# Exploring an antibody interface with a DUF4926 domain

A tyrosine on one strand of the target sits just ahead of a lysine-proline-proline loop, on a surface that mixes hydrophobic side chains with acidic ones. The target is a DUF4926 domain-containing protein from Oxalobacteraceae, possibly just one domain of it, and the binder is an antibody Fv.

Target: MKFEQYDVVRLKGLHMQVRDHADEFNLRLPVAGDVATIVEVYSKPPGYVLECSDRTGITQWLIAFGPDDVELELVE

Starting binder: VH: QVQLQQSGAELVKPGASVKLSCKASGYTFTSHNINWVRQRPEQGLEWIGWINPGSGDTQYNEKFKGKATLTTDTSSSTAYMQLSRLTSEDSAVYFCAREELFGLLDYWGQGTLVTVSA VL: DIVMTQSPATLSVTPGDRVSLSCRASQSVSRSLHWYQQKSHESPRLLIKYATYLASGIPSRFSGSGSGSDFTLSINSVEPEDVGVYYCQNYSDYIVTFGAGTKLELK

Co-folded model of the target and the binder:
């Protein structure tokens, strides 16, 4: 796994049908460019759970991604 | 709306087999594992196993290997569980549940009652 | 193999009470811990995900806390409709494991 729990990352690309993976009450779907925090890291199978919040701290979405579902970069 | 519609109650004799169904709608069937969970009378939840409808891969609780067989039919968006060599200890409600990912069971079927009666 | 231990087995409460339900894992599970509510004659319902996040449509009187091996589900003011059984559940390495449940009942 390339990233650690609680890293802040940017979504550089999305490679899945996010509607099928989103909680039906997520306020919006993720898009490339979103900045998110890693809530959990999995190794079997590999993946990440990500949370994106708005500027006031309100969670916009919380979604699990497999290793090929999303491209991430660390935000310094 | 995500829905999981399970087949109706079953009354079967010891030694028989039964095949339960779980029809999914409202999402892409092949994108999510289906998990099966047993609940015997006045007991808690017991995980039986999951199936990946896209790949056919399965994982079973060791306790249910040889008892349960999980399959899917992607053309009908339906998951199946076959229970073999039934005994009275198999009498229970059986649930199917959709896995978002990593074991998070976000939507559940209504359950199917199986009664094994001599 | 991971064992999830819930306590107490039964909790008798009065509406308005603040209650806490315990779930302990036999080894660290990080935040891979979910809570479900099951009312009588119903299917389980997802309540809390990843230890602390409310699922869609769940009232704010419910909250989850913990990480690692010691987790708590709290209801800050119990309502009569909260009667039921509460299960914690872990996912680790392809395997799903449920606790035995805590039954919440009215006095």
């Amino acid at each position: 796994m390339k990233f650690e729990q609680y890293d802040v990352v940017r979504l550089k690309g999305l490679h899945m049908q996010v509607r099928d993976h989103a909680d039906e009450f997520n306020l919006r779907l993720p898009v490339a460019g979103d900045v998110a925090t890693i809530v959990e890291v999995y190794s079997k199978p590999p993946g990440y759970v990500l949370e994106c919040s708005d500027r006031t701290g309100i969670t916009q979405w919380l979604i699990a991604f497999g290793p090929d579902d999303v491209e991430l970069e660390l935000v310094e | 709306q995500v829905q999981l519609q399970q087949s109706g109650a079953e009354l079967v004799k010891p030694g028989a087999s039964v095949k339960l169904s779980c029809k999914a709608s409202g999402y892409t069937f092949t994108s999510h594992n289906i998990n099966w969970v047993r609940q015997r009378p006045e007991q808690g939840l017991e995980w039986i196993g999951w199936i990946n409808p896209g790949s056919g891969d399965t994982q079973y609780n060791e306790k249910f290997k040889g008892k349960a067989t999980l399959t899917t039919d992607t053309s009908s968006s339906t998951a199946y569980m076959q229970l073999s060599r039934l005994t009275s200890e198999d009498s229970a409600v059986y649930f199917c549940a959709r896995e978002e990912l990593f074991g998070l069971l976000d939507y559940w079927g209504q359950g199917t009652l199986v009664t094994v009666s001599a | 193999d991971i064992v999830m231990t819930q306590s107490p087995a039964t909790l008798s409460v009065t509406p308005g009470d603040r209650v806490s339900l315990s779930c302990r894992a036999s080894q660290s599970v990080s935040r891979s811990l979910h809570w479900y509510q099951q009312k009588s004659h119903e299917s389980p319902r997802l309540l809390i995900k990843y230890a602390t996040y409310l699922a869609s449509g769940i009232p704010s009187r419910f909250s989850g806390s913990g990480s690692g091996s010691d987790f708590t589900l709290s209801i800050n003011s119990v309502e009569p409709e909260d009667v039921g059984v509460y299960y914690c559940q872990n996912y680790s390495d392809y395997i799903v494991t449920f606790g035995a449940g805590t039954k919440l009942e009215l006095k």

All structures and binding outcomes here are computer predictions, not measurements. Numbering runs sequentially along each chain, rather than following an antibody scheme. Residues marked heavy or light belong to the binder, and each round builds on the best design so far.

## Round 1: Light Tyr91→Phe

Light Tyr91, in CDR-L3, rests against target Tyr42 and hydrogen-bonds to the backbone of target Lys44. Calculations indicate that this swap disfavors complex formation.

The antibody docks differently, with light Phe91 beside target Gly13 and Ala32. The missing hydroxyl probably helped hold the original orientation, so the tyrosine stays.

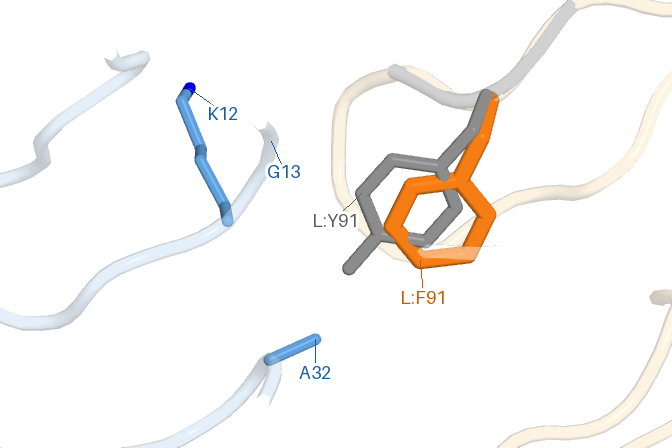
Light Tyr91→Phe near target Lys12, Gly13 and Ala32, with the old binder laid onto the new pose (old side chain gray, new orange, target blue). Only one of the repeated predictions is pictured each time, with dashes for its possible hydrogen bonds; a bond that most other predictions lack is treated as absent in the text.

## Round 2: Heavy Tyr27→Asn and light Ser56→Thr

Heavy Tyr27, in CDR-H1, only grazes target Asp20. Light Ser56, in CDR-L2, hydrogen-bonds to target Asp23 and the backbone of target Phe25, and also lies against Phe25. With both swaps, predicted binding suffers badly.

No reliable docked arrangement emerges, and this round cannot apportion the blame. Both swaps are dropped.

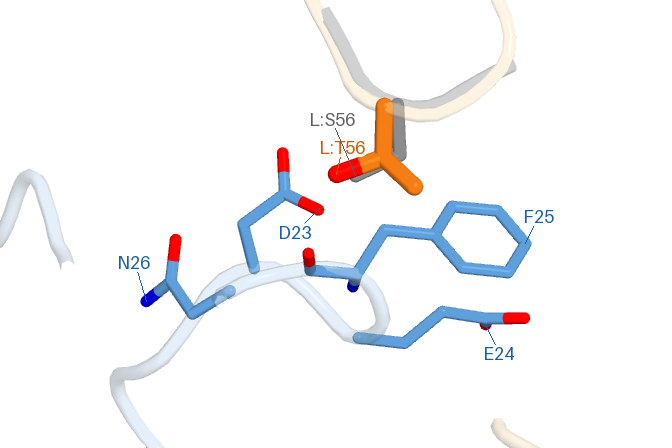
Light Ser56→Thr, laid onto the earlier pose, near target Asp23, Glu24 and Phe25.

## Round 3: Heavy Leu101→Arg and light Tyr53→Asp

Heavy Leu101, in CDR-H3, covers target Ala64 and Phe65. Light Tyr53, in CDR-L2, lies across target Val39, Glu51 and Leu62 and hydrogen-bonds to Glu51. The pair of swaps is predicted to reduce affinity sharply compared with the best design so far.

The model cannot place the antibody with confidence, and the pair is discarded. Aspartate at light 53 would remove a ring and bring negative charge toward target Glu51, a plausible cause that is not tested alone.

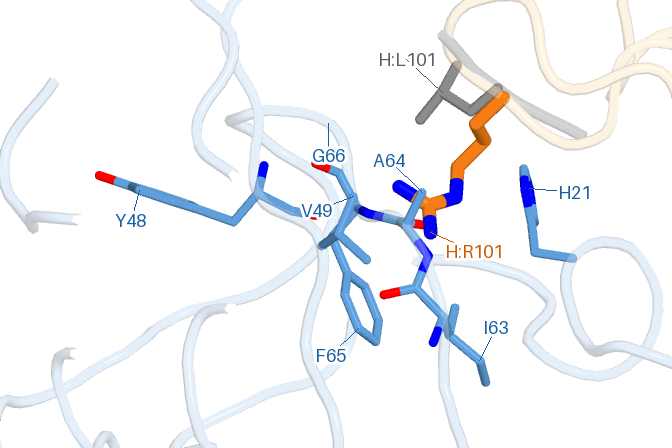
Heavy Leu101→Arg, laid onto the earlier pose, near target His21, Ala64 and Phe65.

## Round 4: Heavy Phe102→Val and light Arg31→Lys

Heavy Phe102, in CDR-H3, nestles among target Tyr42, Pro45, Pro46, Gly47 and Ala64. Light Arg31, in CDR-L1, contacts target Tyr6 and Val39, hydrogen-bonds to Tyr6, and bonds through its own backbone to target Glu40. Relative to the best design so far, the modelled variant probably binds worse.

The antibody relocates: heavy Val102 lands around target Leu14 and Pro30, while light Lys31 just brushes target His15. Valine may be too small for the original site, but either swap could be responsible. Neither is kept.

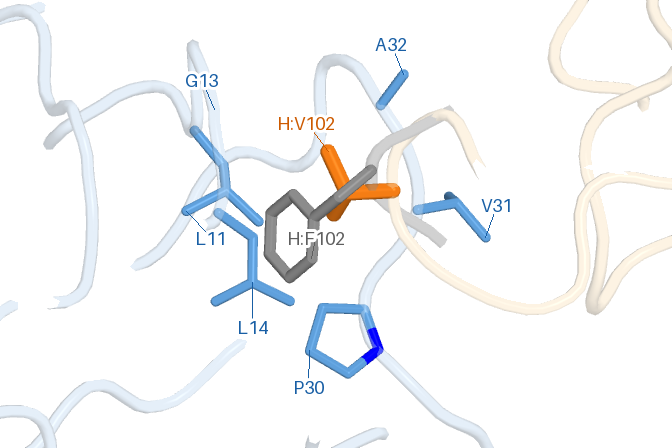
Heavy Phe102→Val near target Gly13, Leu14, Pro30 and Val31, with the old binder laid onto the new pose.

## Round 5: Light Ser56→Ala

This swap removes the hydroxyl from the serine that bonds to target Asp23 and Phe25. Calculations indicate that it is roughly neutral toward complex formation.

Light Ala56 leans on target Glu24 without those hydrogen bonds, suggesting that they add little, perhaps because water serves equally well there. With no gain, serine remains.

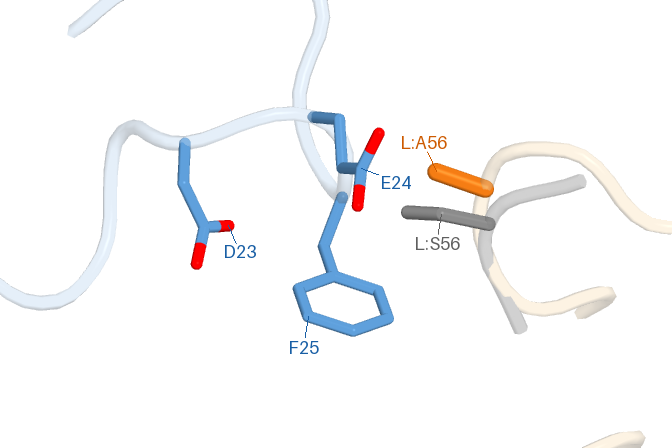
Light Ser56→Ala beside target Asp23, Glu24 and Phe25.

## Round 6: Light Ser56→Asn

The same serine, facing target Asp23 and Phe25, now gives way to a larger polar group. Here, predicted binding is essentially unaffected.

Light Asn56 makes only glancing contact with target Glu24, again pointing to a tolerant position. The swap is not adopted.

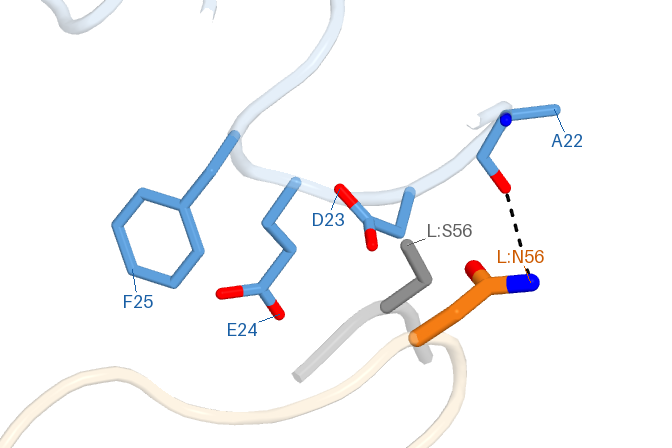
Light Ser56→Asn near target Ala22, Asp23, Glu24 and Phe25.

## Round 7: Heavy Leu101→Gly

This swap deletes the side chain covering target Ala64 and Phe65. It is predicted to reduce affinity greatly compared with the best design so far.

No convincing complex forms in the model. Glycine likely leaves the hydrophobic patch bare and may also loosen CDR-H3, so leucine stays.

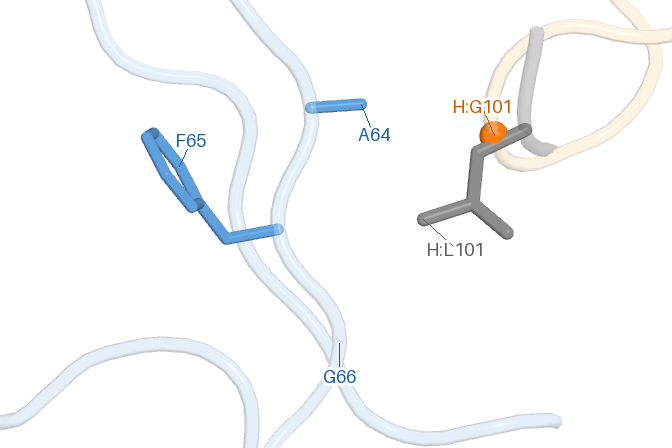
Heavy Leu101→Gly, laid onto the earlier pose, near target Ala64, Phe65 and Gly66.

## Round 8: Heavy Glu100→His

Heavy Glu100, in CDR-H3, sits against target His21 and hydrogen-bonds to the backbone of target Ala64. Relative to the best design so far, the histidine variant probably binds better, according to the model.

Heavy His100 keeps the His21 contact but loses the Ala64 bond, so the contacts alone do not explain the gain. Removing a negative charge near target Asp20, Asp23 and Glu24 may help. The swap is carried forward.

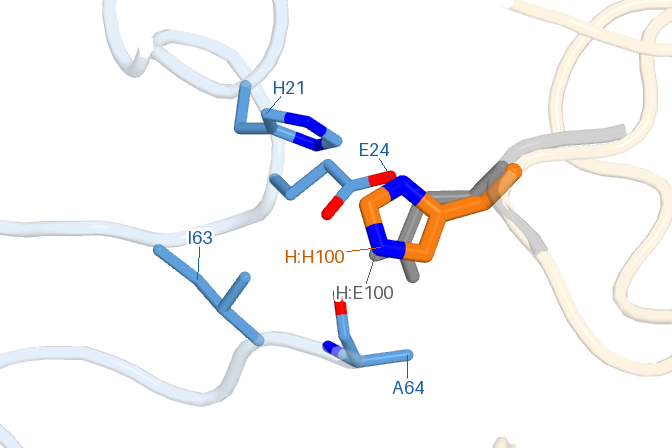
Heavy Glu100→His near target His21, Glu24, Ile63 and Ala64.

## Round 9: Light Tyr50→Ala

Light Tyr50, in CDR-L2, presses against target Tyr42 and Val49. Calculations indicate that alanine strongly disfavors complex formation.

The docking becomes unreliable. A methyl group presumably cannot fill the space the ring occupied over this hydrophobic surface, and the tyrosine is retained.

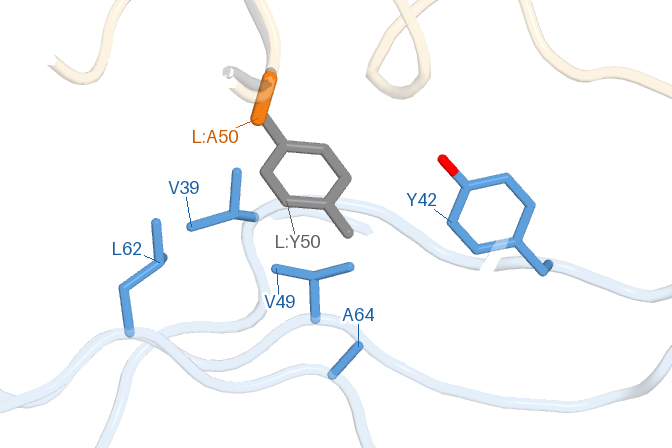
Light Tyr50→Ala, laid onto the earlier pose, near target Tyr42, Val49 and Leu62.

## Round 10: Light Tyr91→Gln

Glutamine replaces the tyrosine that contacts target Tyr42 and bonds to the target Lys44 backbone. With this swap, predicted binding suffers.

Light Gln91 merely skims target Lys44 and Pro45, and light Tyr50 loses touch with target Tyr42. Small gains elsewhere do not compensate. Together with round 1, this suggests that both ring and hydroxyl matter, and tyrosine stays.

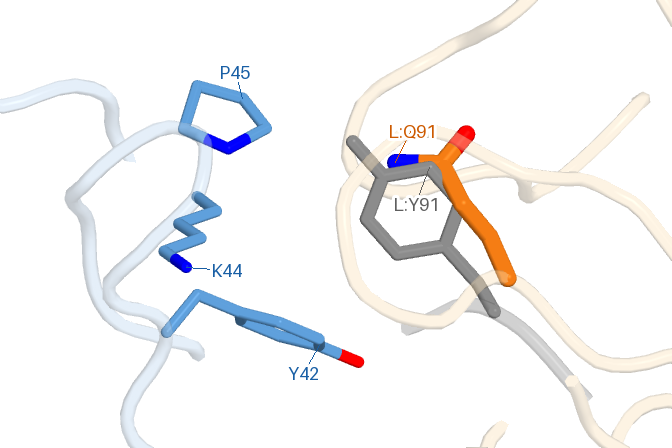
Light Tyr91→Gln beside target Tyr42, Lys44 and Pro45.

## Round 11: Light Tyr94→Trp

Light Tyr94, in CDR-L3, lies along target Lys44 and Pro45, with a backbone-to-backbone hydrogen bond to Lys44. Tryptophan is predicted to preserve affinity at about the level of the best design so far.

Light Trp94 reproduces those contacts, and light Tyr91 picks up target Pro45. Either ring seems adequate, so the design is left unchanged.

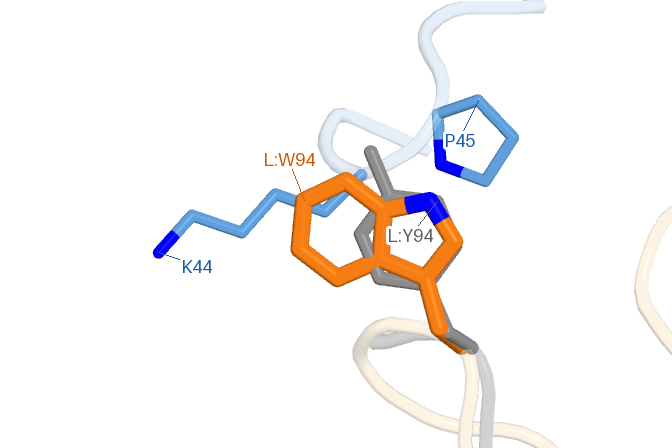
Light Tyr94→Trp beside target Lys44 and Pro45.

## Round 12: Heavy Phe102→Tyr and heavy Asp106→Gly

Heavy Phe102 sits between target Tyr42, Ala64 and the Pro45–Gly47 stretch. Heavy Asp106, also in CDR-H3, has no lasting target contact. Relative to the best design so far, the modelled variant probably binds better.

Heavy Tyr102 keeps most of the packing and adds hydrogen bonds to the backbone of target Pro45, Pro46 and Gly47. Heavy His32 now meets target Asp20, and light Asp93 forms a salt bridge with target Lys44.

The new hydroxyl is an appealing explanation. However, heavy Gly106, though still away from the target, removes negative charge and could reshape the loop. Both swaps go forward with shared credit.

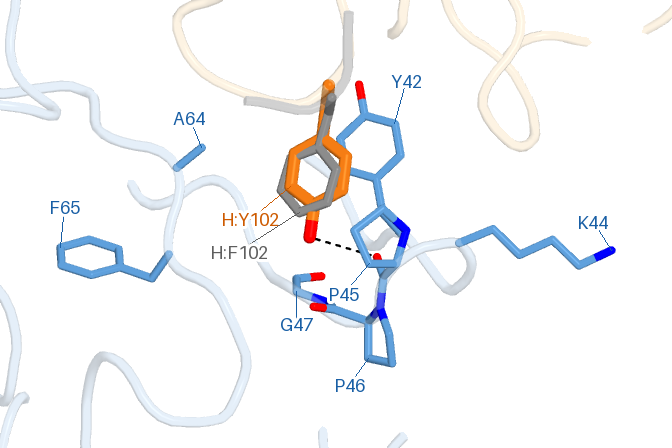
Heavy Phe102→Tyr among target Tyr42, Pro45, Pro46, Gly47 and Ala64.

## Round 13: Heavy Tyr27→Gln

Heavy Tyr27 has only a faint contact with target Asp20. Calculations indicate that glutamine strongly disfavors complex formation.

Heavy Gln27 makes no steady contact, and the antibody shifts. Heavy Thr28 and His32 let go of target Asp20, while CDR-H3 gains contacts with target Phe25, Leu62 and Ile63. The ring probably supports the shape of CDR-H1, which would also fit round 2. Tyrosine is kept.

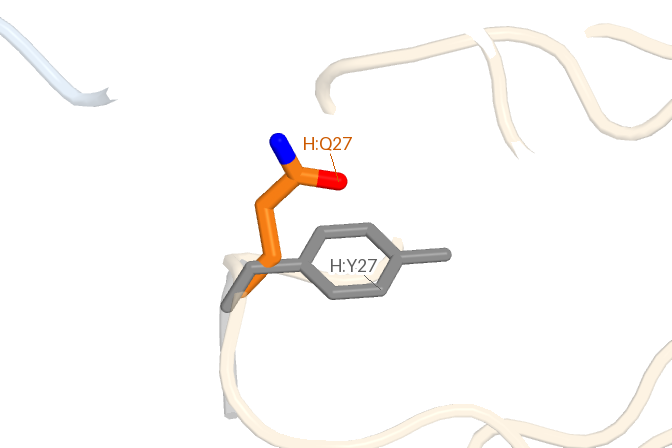
Heavy Tyr27→Gln, with the old binder laid onto the new pose and no target residue close enough to draw.

## Round 14: Heavy Leu101→Arg

The leucine over target Ala64 and Phe65 becomes arginine, this time as the only swap. In this case, predicted binding improves.

Heavy Arg101 still covers both residues, hydrogen-bonds to the Ala64 backbone and forms a salt bridge with target Asp69. Heavy Ser31 also engages target Asp20, while heavy His32 loses its packing there. Arginine's long stem likely stands in for leucine while its charged tip reaches the acid.

The swap is carried forward. It casts suspicion on light Tyr53→Asp in round 3, although CDR-H3 has changed since then.

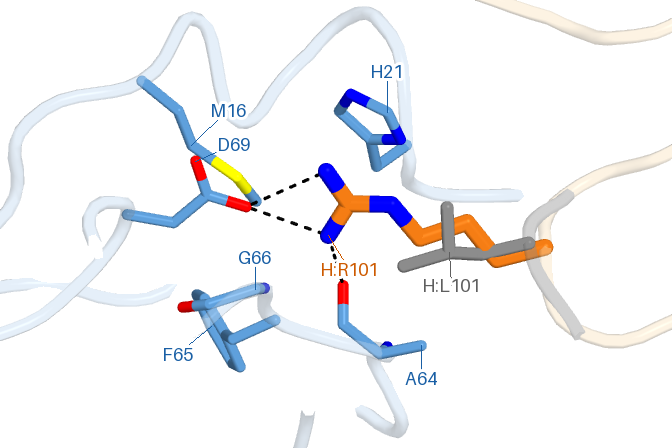
Heavy Leu101→Arg near target Ala64, Phe65 and Asp69.

## Round 15: Light Ser32→Asn

Light Ser32, in CDR-L1, touches and hydrogen-bonds to target Tyr42, while its backbone bonds to target Glu40. Asparagine is predicted to reduce affinity compared with the best design so far.

Light Asn32 holds on to Tyr42 but only presses against Glu40, losing the backbone bond. The extra bulk may keep the loop from seating closely, and serine stays.

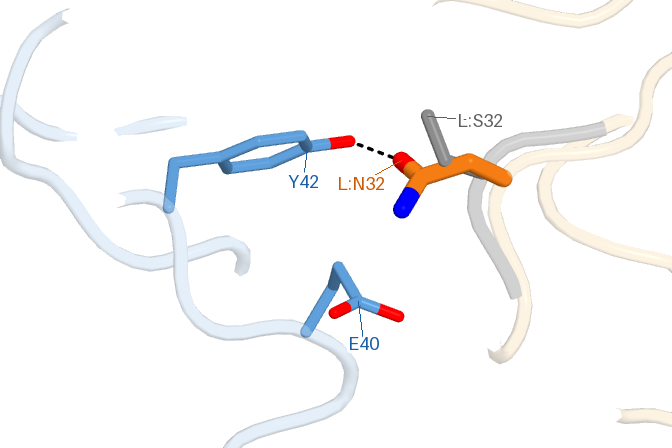
Light Ser32→Asn beside target Glu40 and Tyr42.

## Round 16: Light Val29→Asp

Light Val29, in CDR-L1, scarcely reaches target Glu40. Relative to the best design so far, the aspartate variant probably binds worse in the model.

Light Asp29 has no steady target contact. Its neighbors also lose ground: light Ser30 gives up its bond to target Gln5, and light Arg31 leaves target Tyr6. Valine likely anchors the loop from within, a job poorly suited to a charged group, so it is retained.

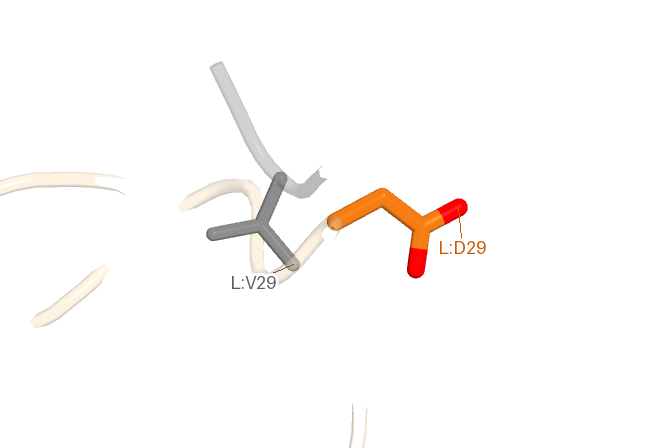
Light Val29→Asp, with no target residue close enough to draw.

## Round 17: Heavy Thr28→Tyr

Heavy Thr28, in CDR-H1, hydrogen-bonds to target Asp20. Calculations indicate that tyrosine is about neutral toward complex formation.

Heavy Tyr28 rests against Asp20 instead, while heavy Ser31 loses that residue and heavy His32 loses target His21. The new packing may roughly offset these losses. Threonine remains.

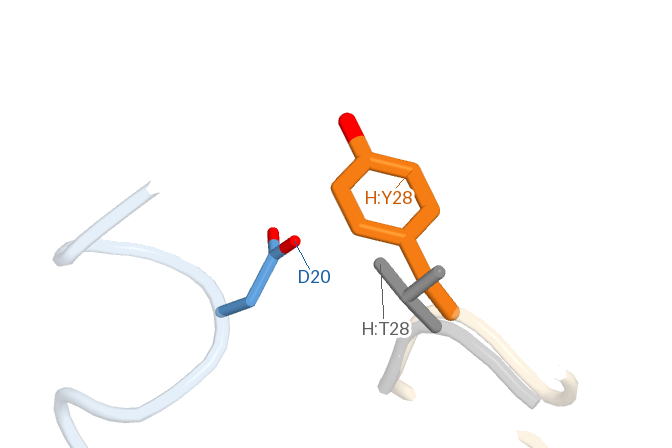
Heavy Thr28→Tyr beside target Asp20.

## What this target wants from a binder

The best design overall comes from round 14. It carries heavy Glu100→His, Leu101→Arg, Phe102→Tyr and Asp106→Gly, all in CDR-H3, with the light chain unchanged. It is predicted to bind far better than the start, with a confidently modelled interface.

Final binder: VH: QVQLQQSGAELVKPGASVKLSCKASGYTFTSHNINWVRQRPEQGLEWIGWINPGSGDTQYNEKFKGKATLTTDTSSSTAYMQLSRLTSEDSAVYFCAREHRYGLLGYWGQGTLVTVSA VL: DIVMTQSPATLSVTPGDRVSLSCRASQSVSRSLHWYQQKSHESPRLLIKYATYLASGIPSRFSGSGSGSDFTLSINSVEPEDVGVYYCQNYSDYIVTFGAGTKLELK

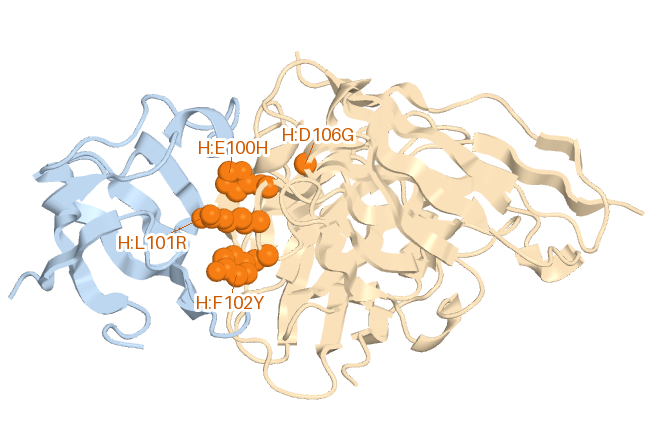
The whole final complex, with the target pale blue, the binder pale orange and side chains that differ from the start shown as orange spheres.

The predictions favor surrounding target Tyr42 with tyrosines at light 50, light 91 and heavy 102, the latter two also bonding to the backbone of the target's Lys44–Gly47 stretch. A small serine at light 32 fits against target Tyr42 and Glu40. Heavy 101 does best with a long, positive side chain that covers target Ala64 and Phe65 and reaches Asp69, and heavy 100 prefers histidine to glutamate beside target His21. The evidence for heavy Tyr102, Gly106 and light Tyr53 comes only from paired swaps.

The predictions also favor preserving heavy Tyr27 and light Val29, which seem to support their loops despite hardly contacting the target. Light 56, light 94 and heavy 28 allow some variation. They argue against stripping side chains from the hydrophobic contacts, replacing light Tyr91 or enlarging light Ser32, and suggest caution with added negative charge near this acidic surface.